# Side-chain choices in a minibinder against a bacterial FIST domain-containing protein

Our target is a FIST domain-containing protein from bacteria, possibly just one domain of it.

Target sequence: MKGNELFNLQELLSRQKLLICFSGPFSHSVIEELGKAVRNHLENERIEKSAIMDVFSVYVEQAQNVRNYTASREALGRPIPANSGIVVIGKEDDHYVVSSGNLVEADDVPGLSAMLEKLRGLDKAGLKAAYKEQSRKPRESGASGAGLGLIDMARKASRPLEYSVRAVDDAYFFFSLEVQL

The site is a beta strand flanked by helices, and a 94-residue minibinder lays one of its own strands alongside it.

Starting binder: SQKYDIKLDNGLKVDVDLGLDLDDKGEKEVRLKMKIKYKGVDIDLKLKLKSALLGFYRGDVVVVTKIENDEFDFLVTDNGKELKRIDVKVKDDN

Backbone model:
Amino acid sequence: MKGNELFNLQELLSRQKLLICFSGPFSHSVIEELGKAVRNHLENERIEKSAIMDVFSVYVEQAQNVRNYTASREALGRPIPANSGIVVIGKEDDHYVVSSGNLVEADDVPGLSAMLEKLRGLDKAGLKAAYKEQSRKPRESGASGAGLGLIDMARKASRPLEYSVRAVDDAYFFFSLEVQL
Amino acid sequence: SQKYDIKLDNGLKVDVDLGLDLDDKGEKEVRLKMKIKYKGVDIDLKLKLKSALLGFYRGDVVVVTKIENDEFDFLVTDNGKELKRIDVKVKDDN
């Protein structure tokens, strides 16, 4: 019953005032094409160029984090289903909200949660310092490789980053990250 | 290729162009070209996908698209009321 599935999804999207939603494999071409769609939409909304650039930048970072985590697990011989990632761009009152979700391995959850809780506790000066310190570290793949991107999004957000982790099975959690601009 | 030109009374215009391509491994994937115009929004996408869910929302109008293998499903609602549905199997271009 394909019709029921699509109708249930449109009801969810309508309730959330979502502007654009994508779930599937986050190839480079998908990220690029959706980015063009995002930018075109924002340019029609009579908002400042700096705000457009922030929404676009956060979209790209969110989508790249989903892609990079998936690629890192595949490189280790533990592929995650290619269509398990999602990105959502919406508007709540006067704020754009960019959210993402993807499966993460259970072992990655404590480090990811600790980083996000640290960032949620920092003011702008603290976030700038955290960015500089993180940039001195060797690059890593997986969830820890998202550190600079997380800090950058936290610096652009209008409120602390909101995230959730929800167990899917013994091996995986669904991680979601919401950035309000 | 399969083409759909949707023009609705609420001012929504959607153009869909579907084809079936092969990826690097010789497996089939859907080539999707989709243009959506509604109340100043102009979305123009070209994607190649084996599996995807895609949603667009403007005002009370929602456009939802699902691709699964060679199947393309498409739904437009306005304030929760179904206005257009397409449920087709995508065919080879030859």

Binder residues 53 to 57 pair with the target strand, Leu19 to Ser23. Neighbouring binder strands meet the target helices, one carrying Leu6 and Gln10, the other Glu33 and His41. Every structure and effect here is a prediction, and none rests on a binding measurement. We compare each step with the current lead, initially the starting binder.

## 1. R58K

We begin at binder Arg58, which forms a salt bridge with target Glu45. With lysine, the modelled interaction is about the same, and the lead stays. Lys58 only grazes target His41 and Glu45, so the bridge seems dispensable.

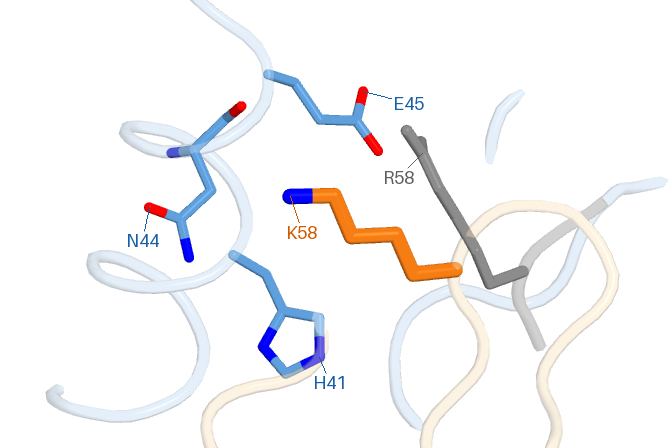
R58K beside target His41, Asn44 and Glu45, with the old side chain gray, the new one orange and target residues blue. Dashes in these pictures mark polar contacts in a single prediction; the description keeps to bonds found in a majority of the models.

## 2. L54E

Binder Leu54 rests against target Phe22. Make it glutamate, and the modelled interface deteriorates sharply. No reliable placement of the binder emerges, so we have no new contacts to inspect. Burying a charge beside an aromatic ring is plausibly too costly.

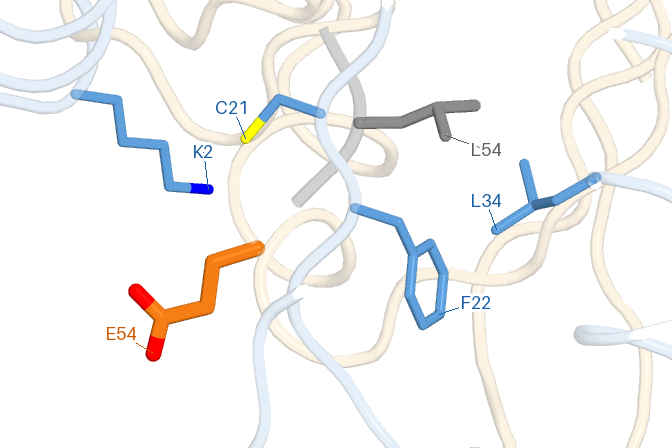
L54E laid onto the earlier design's pose, with target Lys2, Cys21, Phe22 and Leu34.

## 3. G55I

Binder Gly55 shares a backbone hydrogen bond with target Cys21. With isoleucine, the modelled interaction gets weaker. The bond survives and the side chain reaches target Leu9, Leu18 and Cys21, but binder Leu53 loses target Leu9. The added bulk probably crowds its neighbour.

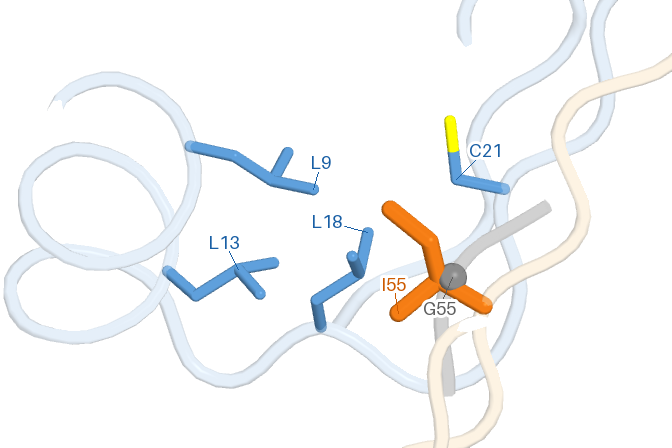
G55I with target Leu9, Leu13, Leu18 and Cys21.

## 4. F56V

Next, valine replaces binder Phe56, which lies against target Ile20. The modelled interface holds level, and we keep the lead. Val56 merely brushes target Leu19, suggesting that the ring's packing contributes little.

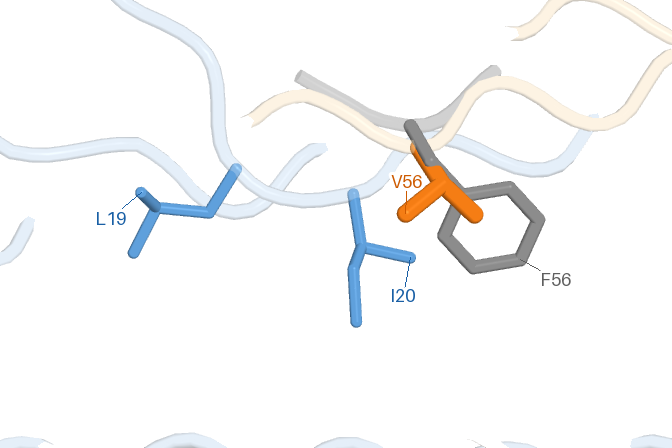
F56V with target Leu19 and Ile20.

## 5. T77K

Binder Thr77 touches target Phe7 and Gln10, hydrogen bonding to the latter. Lysine makes the modelled interaction weaker. It retains only the packing against Gln10, and binder Leu54, Tyr57 and Arg58 lose contacts too. The long, charged chain may shift how the binder sits.

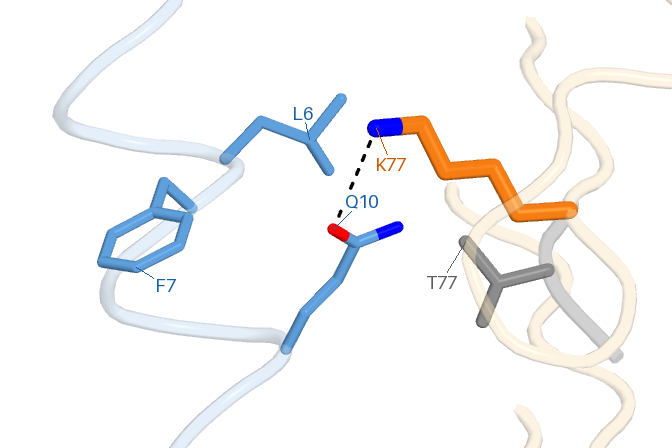
T77K with target Leu6, Phe7 and Gln10.

## 6. V64M

Binder Val64 sits against target Leu6 and Gln10. With methionine, the modelled interaction gets much stronger, and this becomes the current lead. Met64 touches the same pair, while binder Val41 gains contact with target Asn44 and the backbone of binder Tyr57 bonds to target His41. Valine branches right beside the backbone, at its beta carbon; removing that branch may let the binder settle better against the helix.

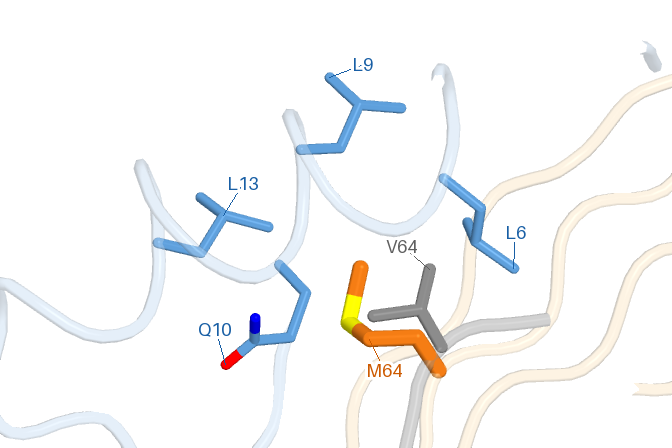
V64M with target Leu6, Leu9, Gln10 and Leu13.

## 7. Y57P

Binder Tyr57 contacts target Leu18 and Leu19, and its backbone hydrogen bonds to target Leu19 and His41. With proline, the modelled interface deteriorates severely. Pro57 touches target Leu13, Leu18 and Leu19, but both bonds vanish, and binder Val41 loses its packing. Proline has no amide hydrogen to donate, which likely disrupts the strand pairing.

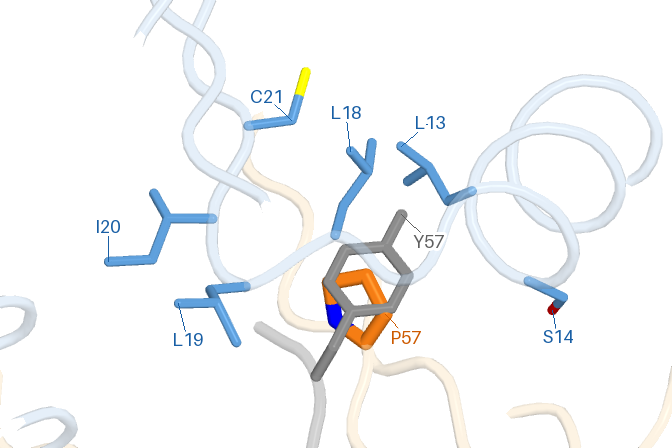
Y57P with target Leu13, Ser14 and Leu18 through Cys21.

## 8. L53P

Binder Leu53 leans on target Leu9 and pairs its backbone with target Ser23. When it becomes proline, the modelled interaction gets far weaker. The prediction yields no trustworthy arrangement of the complex, presumably because proline's ring interferes with pairing at this end of the strand.

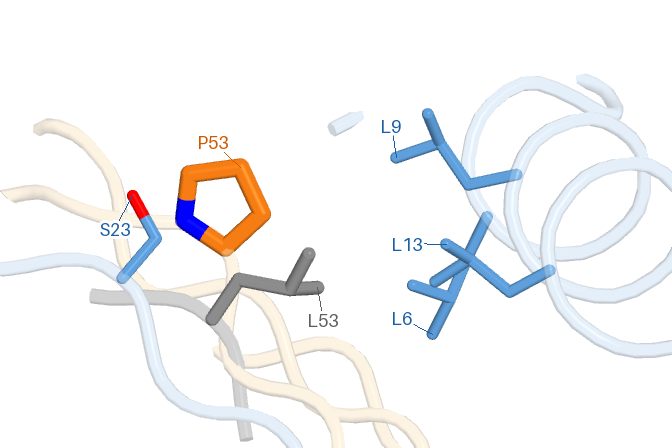
L53P laid onto the earlier design's pose, with target Leu6, Leu9, Leu13 and Ser23.

## 9. L49V

Now we shorten binder Leu49, which contacts target Phe22, to valine. The modelled interface deteriorates. Val49 touches target Pro25 instead, and binder Leu47 loses target Glu33. Reaching the aromatic ring apparently takes leucine's extra length.

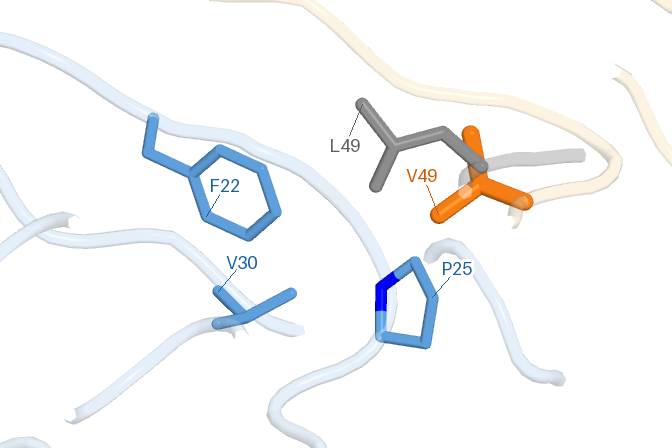
L49V with target Phe22, Pro25 and Val30.

## 10. Y57R

We return to binder Tyr57, lying against target Leu18 and Leu19, and try arginine. The modelled interface improves, and the mutation joins V64M in the current lead. Arg57 keeps that packing and both backbone bonds, also touches target Leu13 and Lys17, and hydrogen bonds to the backbone of target Lys17 and Leu18. The gain likely comes from a long stem that packs and a polar tip that satisfies the loop's carbonyls.

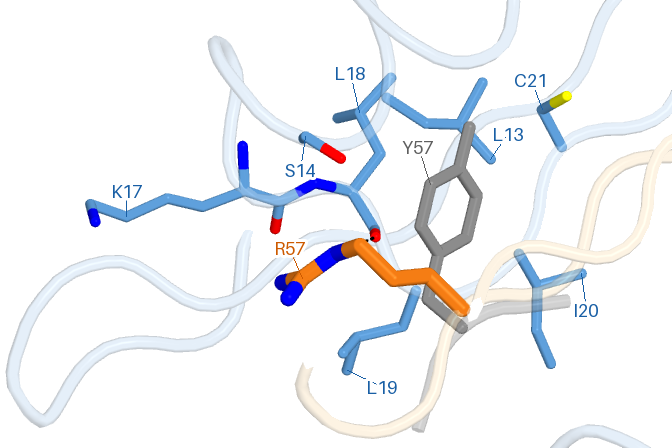
Y57R with target Leu13, Ser14 and Lys17 through Cys21.

## 11. V62R

Binder Val62 touches target Gln10. With arginine here, the modelled interaction gets weaker. Arg62 reaches target Leu13 and hydrogen bonds to target Ser14, but binder Arg57 loses target Lys17, and binder Leu75 loses target Phe7. The two arginines may crowd or repel each other.

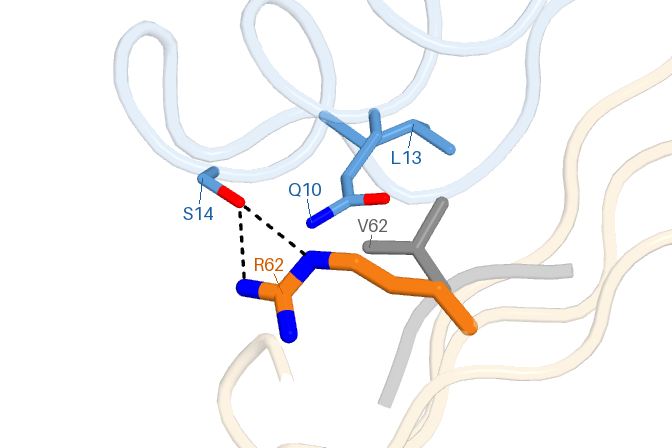
V62R with target Gln10, Leu13 and Ser14.

## 12. D42Y

Binder Asp42 hydrogen bonds through its backbone to target Asn40. Tyrosine leaves the modelled interaction essentially unchanged and is not carried forward. The same bond persists, probably because it asks nothing of the side chain.

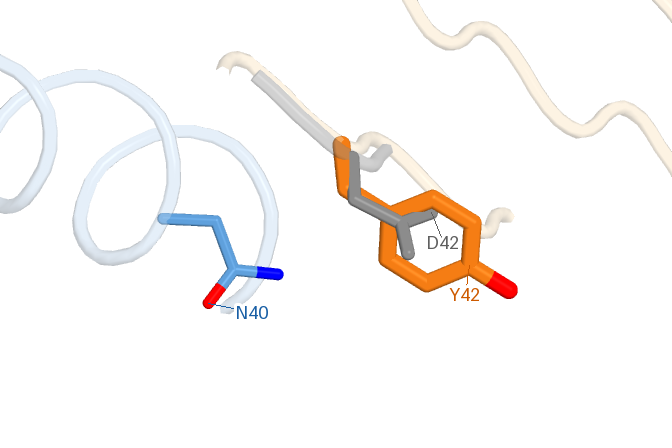
D42Y with target Asn40.

## 13. L75W

Binder Leu75 nestles against target Leu6 and Phe7. Put in tryptophan, and the modelled interface deteriorates. Trp75 trades both partners for target Met1, while binder Arg57, Val62 and Met64 each lose a contact. The ring seems too large for this spot.

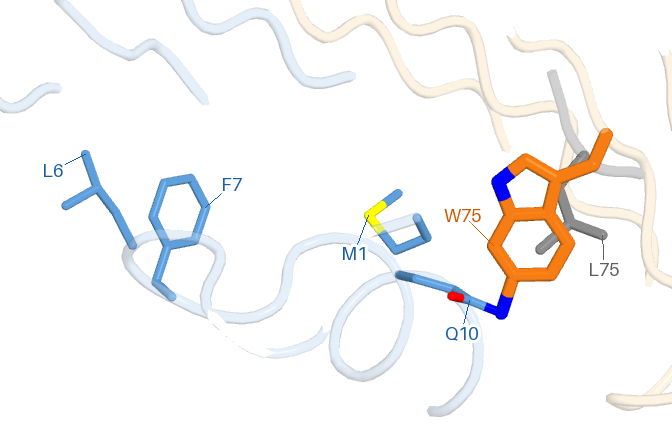
L75W with target Met1, Leu6, Phe7 and Gln10.

## 14. S51Q

Binder Ser51 makes a hydrogen bond to target Asn83. With glutamine, the modelled interface is much as before, so the lead stands. Gln51 gives up the bond and only skims target Ser23, Gly24 and Pro25, suggesting that the bond matters little.

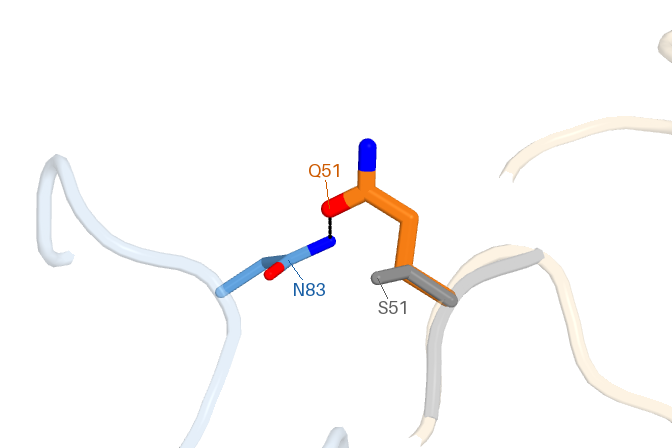
S51Q with target Asn83.

## 15. M64I

In the current lead, Met64 contacts target Leu6, Leu9, Gln10 and Leu13. Changing it to isoleucine makes the modelled interaction weaker. Ile64 has the same partners, so its own contacts don't explain this, though binder Arg57 loses target Leu13. Like valine, isoleucine is beta-branched, which may be the difficulty.

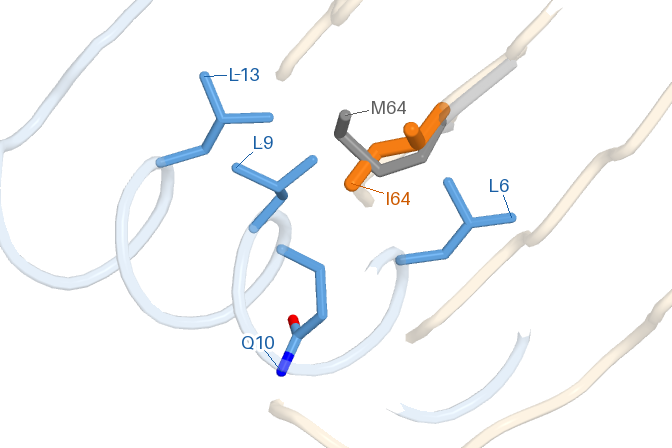
M64I with target Leu6, Leu9, Gln10 and Leu13.

## 16. M64A

What if we trim binder Met64, against that same helical patch, to alanine? The modelled interaction stays about level, and methionine remains in the lead. Ala64 keeps target Leu6 and Leu9; binder Lys66 picks up target Leu6, while binder Arg85 loses its packing against target Gly3. Avoiding a beta branch thus appears more important than filling space.

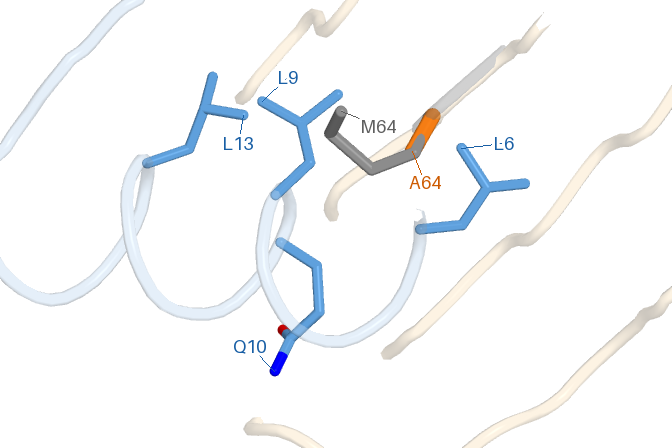
M64A with target Leu6, Leu9, Gln10 and Leu13.

## 17. T77Q

Binder Thr77 both touches and hydrogen bonds to target Gln10. Glutamine makes little difference to the modelled interface and is not kept. Gln77 scarcely reaches Gln10, and binder Arg57, Leu75 and Arg85 shed some packing. The hydrogen bond looks optional, so lysine's earlier cost may reflect its charge or length.

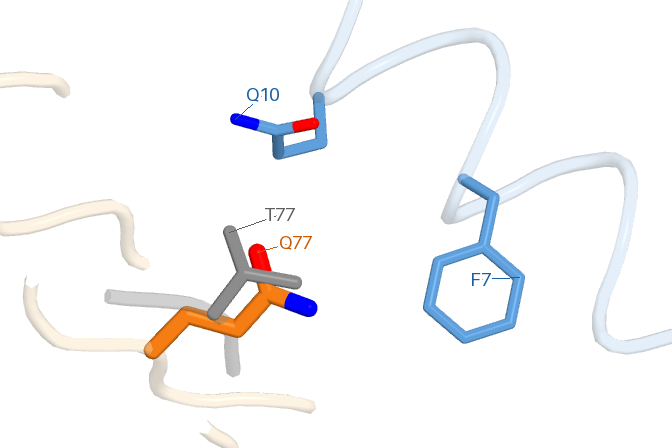
T77Q with target Phe7 and Gln10.

## What this target wants

The best design overall is Y57R+V64M, with a confidently predicted interface and a modelled interaction much stronger than at the start.

Final binder: SQKYDIKLDNGLKVDVDLGLDLDDKGEKEVRLKMKIKYKGVDIDLKLKLKSALLGFRRGDVVVMTKIENDEFDFLVTDNGKELKRIDVKVKDDN

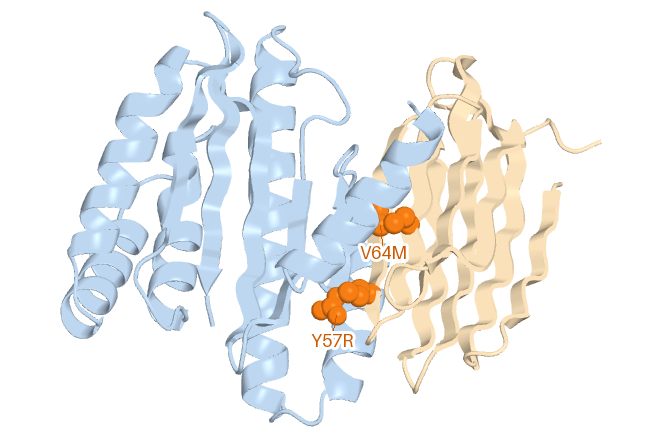
The final complex, target pale blue and binder pale orange, with the side chains changed by Y57R+V64M as orange spheres.

The predictions favor an intact strand pairing, with binder positions 53, 55 and 57 bonded to the backbone of target Ser23, Cys21 and Leu19. That means avoiding proline at 53 and 57 and keeping 55 small. At 57 they prefer arginine, which also engages the target's loop.

Around this core, they favor leucine at binder positions 49 and 54, near target Phe22, and at 75, against target Leu6 and Phe7. Binder position 64 does best without a beta branch, as methionine or alanine.

They disfavor a negative charge at binder position 54, a shorter chain at 49, a bulky ring at 75, and long, positive side chains at 62 or 77. Binder positions 42, 51, 56 and 58 tolerate the mutations tried. Throughout, new contacts are predicted to be a poor trade when they displace those of their neighbours.